A nanobody against DivIVA domain-containing protein: design review

The starting design was a 124-residue nanobody (VHH) that sat across helices and neighbouring loops of a DivIVA domain-containing protein from Actinomycetes, mainly through CDR1 and CDR3. Every structure and every effect on binding described here was predicted by computation, not measured.

Target sequence, possibly a single domain of the protein: MSTGEDLATRKIPRSSTGYDRVEVDAFLARAAANLDGRGAMTSTEVRNTRFSTTSGLLGRGYQVQAVDALLDDLEQELRFRGR

Starting nanobody: QVQLVESGGGLVQAGGSLRLSCAASRRLRGGYTMAWFRQAPGKEREFVAKISESGSSTTYGDSVKGRFTISRDNAEYLVYLQMDSLKPEDTAVYYCAALYSGDGSTRPGDYHYWGQGTQVTVSS

The two are predicted to dock like this:
Amino acid sequence: MSTGEDLATRKIPRSSTGYDRVEVDAFLARAAANLDGRGAMTSTEVRNTRFSTTSGLLGRGYQVQAVDALLDDLEQELRFRGR
Amino acid sequence: QVQLVESGGGLVQAGGSLRLSCAASRRLRGGYTMAWFRQAPGKEREFVAKISESGSSTTYGDSVKGRFTISRDNAEYLVYLQMDSLKPEDTAVYYCAALYSGDGSTRPGDYHYWGQGTQVTVSS
């Protein structure tokens, strides 16, 4: 993961019992802006970020494992940048 | 990637004790309830115990109440299951699991991360 565009274009599998998609999308949009420009987002903030989960109907969320992996990559990138 | 690894299983005589440990490779993203399940041959996975992220709320399966104690050490990313007064019917593979939910669940199908399991065998 090297740019905000890389983050913003990442496809995330859906799941009926996953992370709330609106909350994840909002966080990733902010993260993408931070990778492309000046921002205050830190690796610790990414590590501590929480999302609501879906009710399990109609596949409304993002697969937990995929989001966790994506945020792990983001956290490592921010650490590499000294943030 | 989070990996869960159980340890502490083995062979023990009835009436004895074992302490199982579950290590996470890194702190799970916040909000995870941790649980133990077990599965004996030919049976479905049975809920054993769960503990909230803070450690303040614990729930036990009826068959283990008063004999088993779940606890966690969040600074070390560890979850424990102390098993006392063991019986032959406690023989099973014990699994550590994690669910991203404040309230947790007793259903195995709700859990997002699973360990490989550790065998506990209680001889008479």

Residues are numbered sequentially along each chain, not by an antibody scheme. In CDR1, Arg26 formed a salt bridge with target Asp72, and Arg27 lay against target Arg47. Binder Arg29 paired with target Asp68 and leaned on Leu71, while binder Tyr32 hydrogen-bonded to target Tyr19 and Asp68. From CDR2, Glu53 made a salt bridge with target Arg50.

In CDR3, Tyr100 lay among target Tyr19, Arg50, Phe51 and Thr53, with a hydrogen bond to the Phe51 backbone. Binder His112 and Tyr113 covered the helical patch of target Val64, Gln65 and Asp68, and framework Gln1 rested on target Ala69. This design served as the first template, meaning the best design so far, from which each variant was made.

E53N underperformed the template in silico. Binder Glu53 had offered a negative charge to target Arg50, whereas asparagine is neutral and shorter. The variant had no reliable pose, so the loss of that salt bridge is a plausible cause that could not be checked against new contacts. Glu53 was kept.

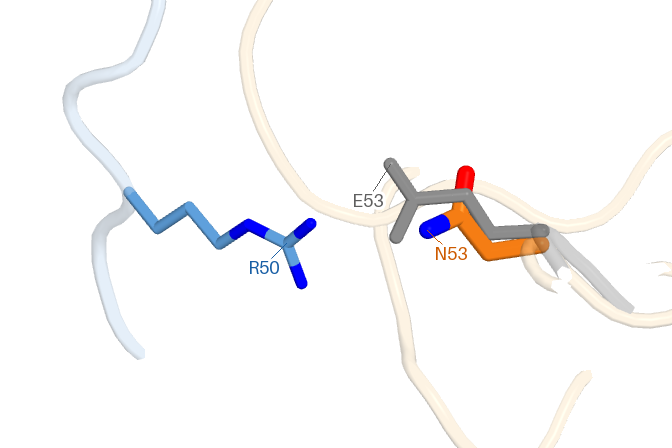
E53N near target Arg50, with the variant laid onto the earlier design's pose and the old side chain in gray, the new one in orange and the target residue in blue. These views use one predicted model apiece and draw its polar contacts as dashes; the text counts only contacts that most of the models share.

With R26M+G31Y, computed binding went down. Methionine removed the charge that binder Arg26 had presented to target Asp72, and tyrosine added a large ring where Gly31 had only grazed target Arg50. The variant could not be placed with confidence, and either replacement may have been responsible.

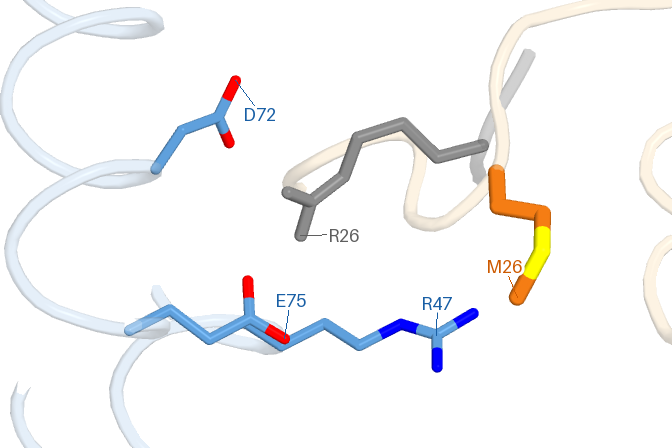
R26M, shown with target Arg47, Asp72 and Glu75.

G31R+Y113V was disfavored by the calculation. Binder Tyr113 had rested on target Gln65 and hydrogen-bonded to Asp68, a bond that a valine side chain cannot make. Arginine at binder position 31 may also have brought a like charge near target Arg50. No dependable pose emerged to distinguish these explanations.

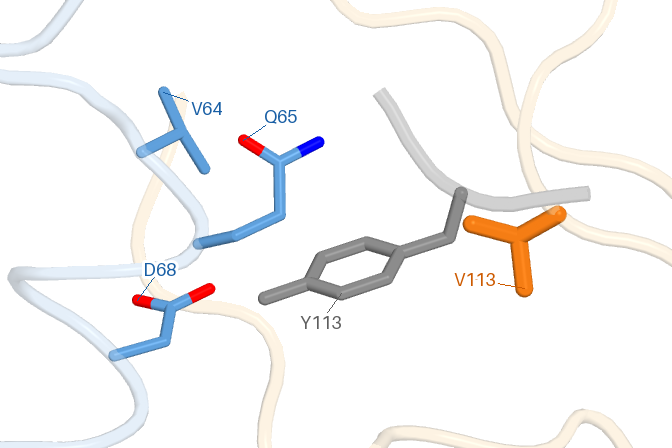
Y113V, shown with target Val64, Gln65 and Asp68.

E53N+S101N lowered computed binding. It again removed the acidic partner of target Arg50, this time alongside a change at binder Ser101, which had made no lasting contact. The pose was uncertain. Since E53N had underperformed alone, the result showed little about Asn101 beyond its failure to compensate.

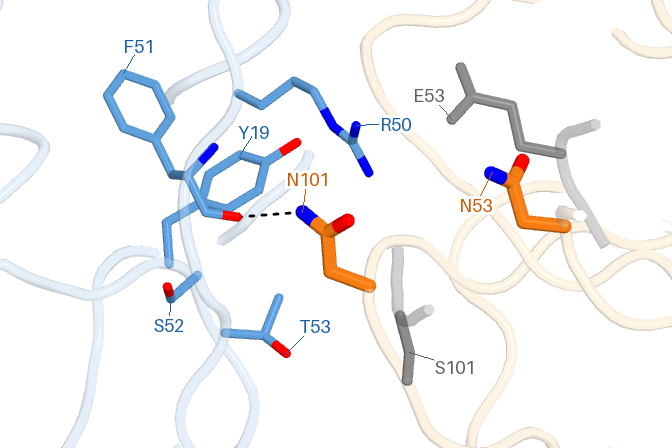
E53N and S101N, shown with target Tyr19, Arg50, Phe51, Ser52 and Thr53.

The variant R27Y+R29M underperformed in silico. Binder Arg27 had lain against target Arg47, and binder Arg29 had combined a salt bridge to target Asp68 with packing on Leu71. Methionine could in principle preserve the packing but not the charge pairing. That suggests a cause, although the replacements were not separated and the modelled placement was unreliable.

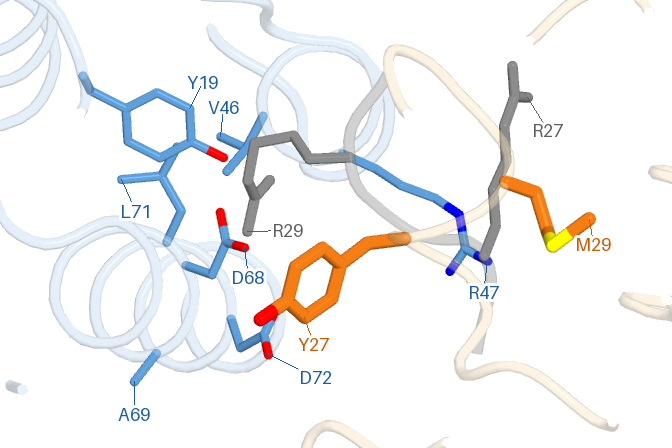
R27Y and R29M laid onto the earlier design's pose, with target Tyr19, Val46, Arg47, Asp68, Ala69, Leu71 and Asp72.

With L28P+S101G, computed binding went up sharply. Neither original residue had held a steady contact. Binder Pro28 now accepted a hydrogen bond from target Arg50 through its backbone, while Gly101 only brushed target Thr53 and Thr54. Nearby, binder Arg26 gained a hydrogen bond to the backbone of target Arg47, and binder Arg29 gained packing on target Tyr19 and a main-chain hydrogen bond with the Phe51 backbone. In exchange, binder Tyr32 lost its bonds to target Tyr19 and Asp68, and Tyr100 came off target Arg50.

Proline restricts a backbone and glycine frees it, so the pair may have let the loops settle into a better-fitting shape. Neither could be credited alone. Both were carried forward in the new template.

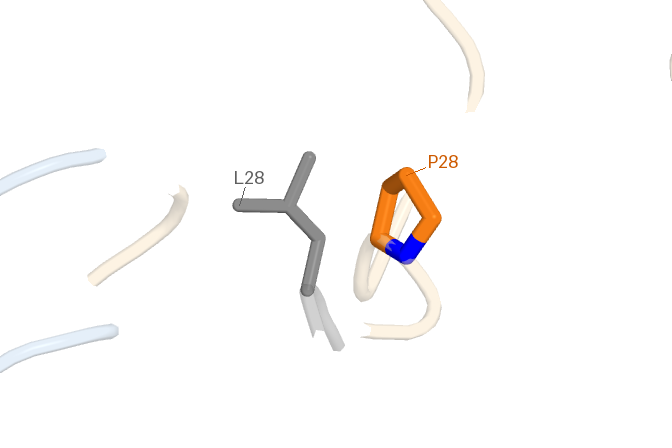
L28P in close-up, with no target residue near enough to be drawn.

G31P+Y100L outperformed that template in silico. Binder Pro31 kept glycine's faint contacts with target Arg50 and Thr53 and added an equally faint one with Phe51. Binder Leu100 retained the packing on target Tyr19 and Val64, a hydrophobic pair suited to leucine, but gave up tyrosine's contact with Thr53. These small differences do not readily explain the gain, though further stiffening of CDR1 is a possibility. The template took on both replacements.

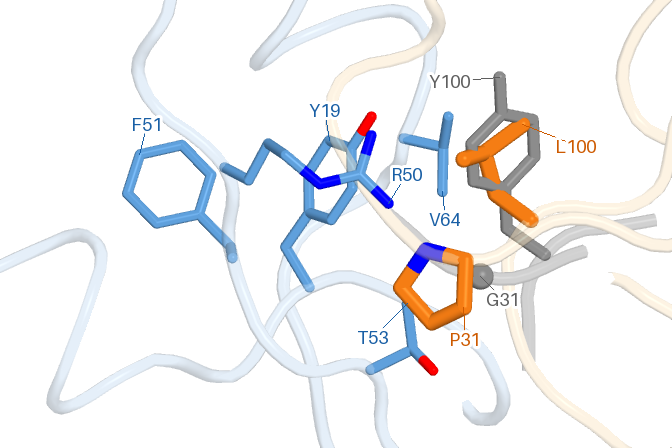
G31P and Y100L, shown with target Tyr19, Arg50, Phe51, Thr53 and Val64.

R26N was strongly disfavored by the calculation. Binder Arg26 had hydrogen-bonded to the backbone of target Arg47, and asparagine made no persistent contact at all. As the only replacement, it accounted for the whole drop. Asparagine can also donate hydrogen bonds, so what it lacked was probably arginine's reach, and perhaps its positive charge beside an acidic helix.

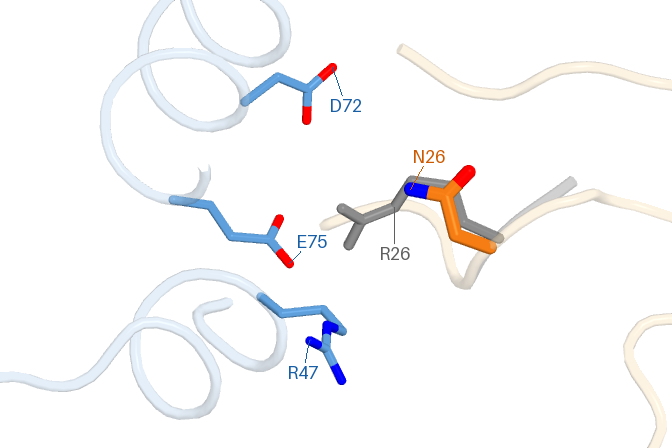
R26N, shown with target Arg47, Asp72 and Glu75.

L100I+Y113R sent computed binding far down. Binder Ile100 still met target Val64 but no longer Tyr19. Where binder Tyr113 had packed against target Val64 and Gln65 and bonded to Asp68, arginine only skimmed Gln65 and Asp68. The losses spread: binder His112 let go of target Val64 and lost its backbone bond to Gln65, and binder Gln1 left target Ala69. The aromatic ring may have helped seat this whole edge of the nanobody, which a charge complementary to Asp68 did not achieve, although Ile100 could have shared the blame.

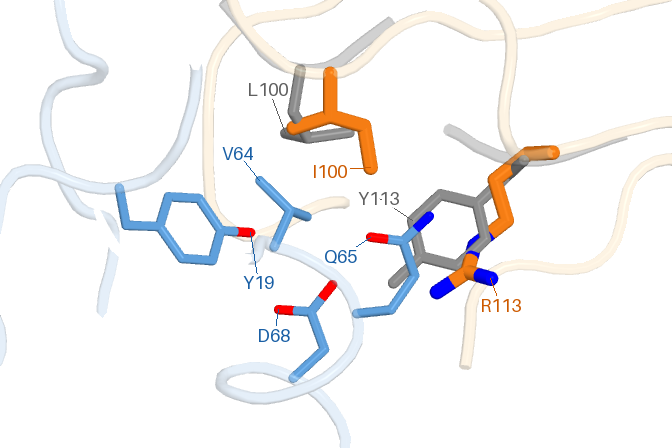
L100I and Y113R, shown with target Tyr19, Val64, Gln65 and Asp68.

L100Y+G102L left computed binding about where it was. Tyrosine at binder position 100 covered target Tyr19 and Val64 as leucine had, and Leu102 lost glycine's slight contact with target Thr53. Elsewhere, binder Arg26 gained a salt bridge with target Glu75, Arg29 a bond to the backbone of target Asp68, and Pro31 packing on target Thr53. The added contacts brought no net benefit, and the template stayed. The result also suggested, without proving it, that the earlier gain owed more to Pro31 than to Leu100.

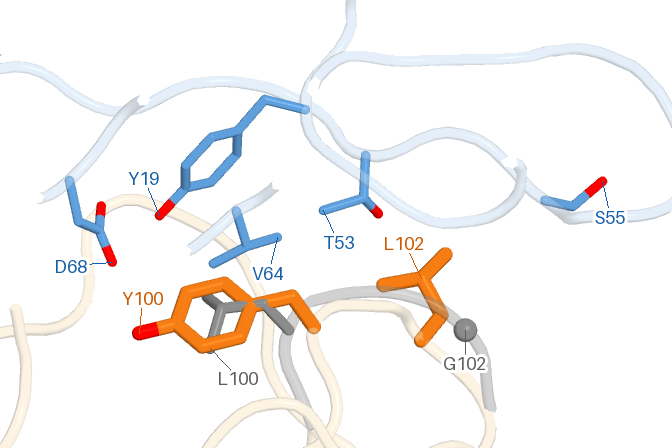
L100Y and G102L, shown with target Tyr19, Thr53, Ser55, Val64 and Asp68.

G30Q+Y113F underperformed in silico by a wide margin. Binder Gly30 had made a backbone hydrogen bond to target Arg50, and glutamine may have been unable to adopt the same loop shape. Phenylalanine kept the ring at binder position 113 but lacked the hydroxyl that had bonded to target Asp68. With no trustworthy pose, the loss could not be assigned to either change.

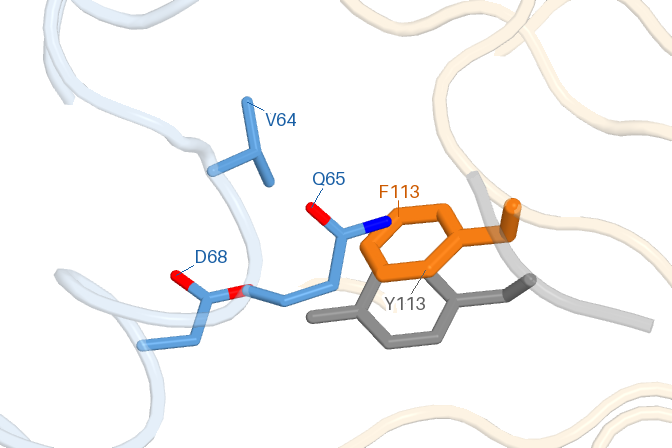
Y113F, shown with target Val64, Gln65 and Asp68.

For P31G+E53N, computed binding went down. Binder Gly31 kept only a glancing contact with target Arg50, losing those with Phe51 and Thr53. Binder Glu53 had been only loosely in touch with Arg50 in this template, and asparagine held no contact. Binder Pro28 also lost its bond to target Arg50, and His112 its packing on target Gln65. A slacker CDR1 would fit these changes, but E53N had already been unfavorable alone, so the value of the proline was not isolated.

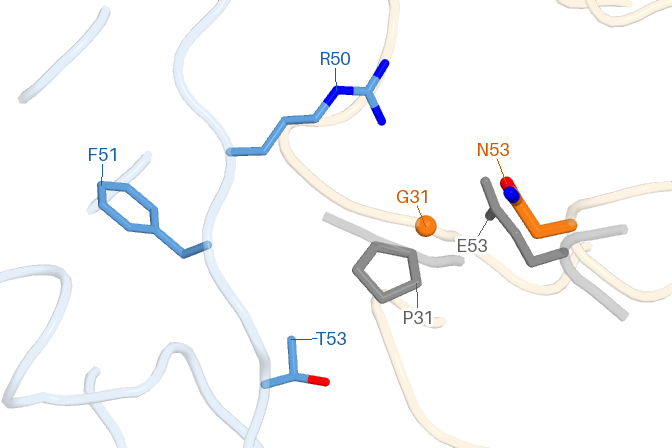
P31G and E53N, shown with target Arg50, Phe51 and Thr53.

R27K+L100V came out roughly level with the template in silico. Binder Lys27 left a positive charge near target Arg50, as arginine had, but no longer packed against it. Binder Val100 still reached target Tyr19 and Val64. Binder Arg26 gained packing on target Arg47, while Tyr113 lost it on target Val64. Both replacements appeared tolerable, but neither was adopted.

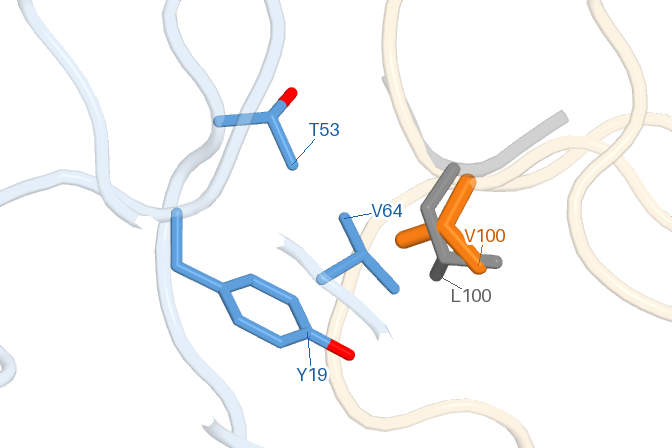
L100V, shown with target Tyr19, Thr53 and Val64.

R27S+R29Y was heavily disfavored by the calculation. Binder Ser27 exchanged a like-charge approach to target Arg50 for a hydrogen bond, which looked harmless. Binder Arg29, however, had formed salt bridges with target Asp68 and Asp72, bonded to the Val46 backbone and packed on Tyr19 and Leu71. Tyrosine kept the main-chain bond with target Phe51, lay against Arg47, Phe51, Asp68 and Leu71, and hydrogen-bonded to Asp72. The site was thus still occupied but its salt bridges were gone, making the missing charge at position 29 the likelier cause.

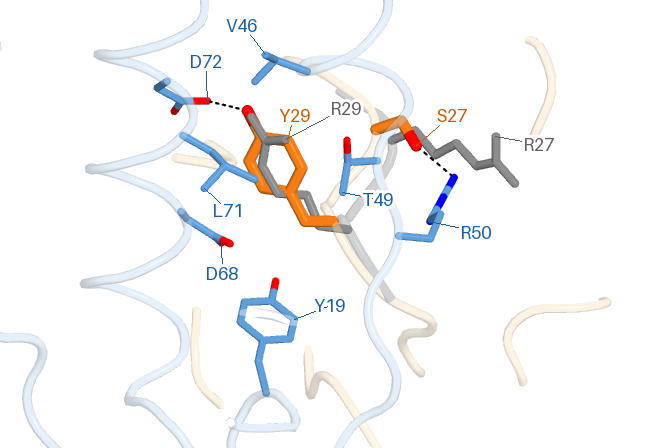
R27S and R29Y, shown with target Tyr19, Val46, Thr49, Arg50, Asp68, Leu71 and Asp72.

With R29W+L100Y, computed binding fell steeply. Binder Trp29 made none of arginine's interactions and merely grazed target Arg50. The pose shifted, with binder Arg26 losing its bond to target Arg47 and Arg27 moving away from target Arg50. Binder Tyr100 lay on target Tyr19 and Thr53 and bonded to the Phe51 backbone. Because tyrosine had been tolerated there before, the bulky, uncharged tryptophan was the more probable source of the loss.

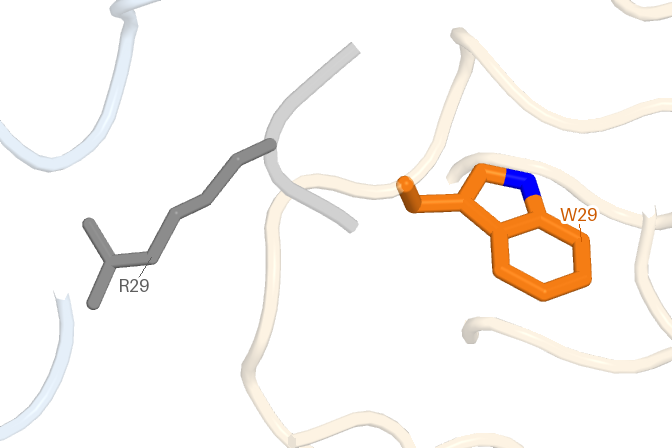
R29W, with the old binder laid onto the new pose and no target residue near enough to be drawn.

L99F was favored by the calculation. Binder Leu99 had made no steady contact, whereas phenylalanine packed against target Thr17, and binder Pro31 settled onto target Thr53. The larger, flat side chain seems to have spanned a gap to a target loop that leucine did not reach. The gain belonged to this single replacement, which was carried forward.

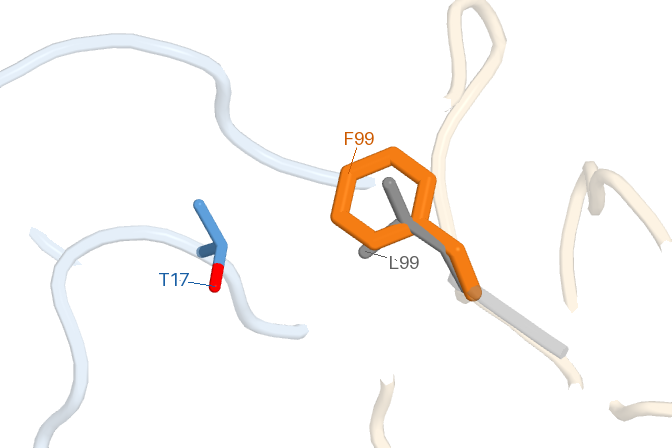
L99F, shown with target Thr17.

That variant was the best design overall. It carried L28P+G31P+L99F+Y100L+S101G, far outperformed the starting design in silico and had a confidently predicted interface.

Final nanobody: QVQLVESGGGLVQAGGSLRLSCAASRRPRGPYTMAWFRQAPGKEREFVAKISESGSSTTYGDSVKGRFTISRDNAEYLVYLQMDSLKPEDTAVYYCAAFLGGDGSTRPGDYHYWGQGTQVTVSS

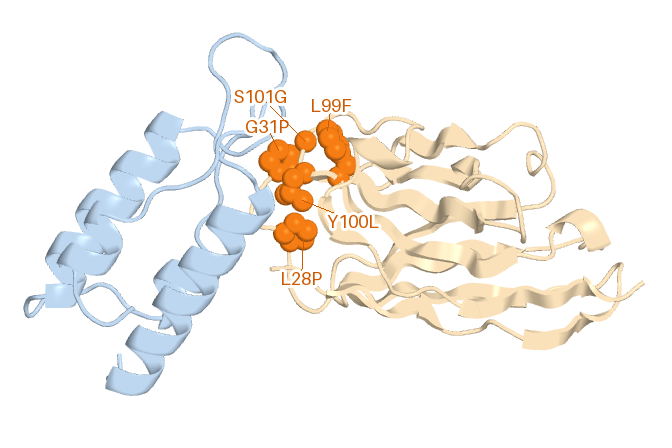
The whole final complex, with the target in pale blue, the binder in pale orange and the side chains that differ from the start as orange spheres.

Against this target, the predictions favored long, positively charged side chains at binder positions 26 and 29. In the final model, Arg29 paired with target Asp68, Asp72 and Glu75 while packing on Tyr19 and Leu71, and binder Arg26 reached the backbone of target Arg47. Every variant that replaced either arginine lost ground. The target loop around Arg50 and Phe51 was held largely by the CDR1 backbone, where the favored arrangement had Pro28, Gly30 and Pro31, supported by an acidic Glu53 from CDR2 opposite target Arg50.

In CDR3, the predictions favored an aromatic ring at position 99 against target Thr17 and a hydrophobic side chain at 100 against target Tyr19 and Val64, where leucine, valine and tyrosine all appeared acceptable. Gly101 was favored together with Pro28. His112, which was never varied, and Tyr113 held the target helix at Val64, Gln65 and Asp68. The clearest changes to avoid were shortening and neutralizing binder Arg26 or Glu53. Paired replacements also argued against neutral bulk at position 29, a side chain at 30, and the loss of either the ring or the hydroxyl of Tyr113.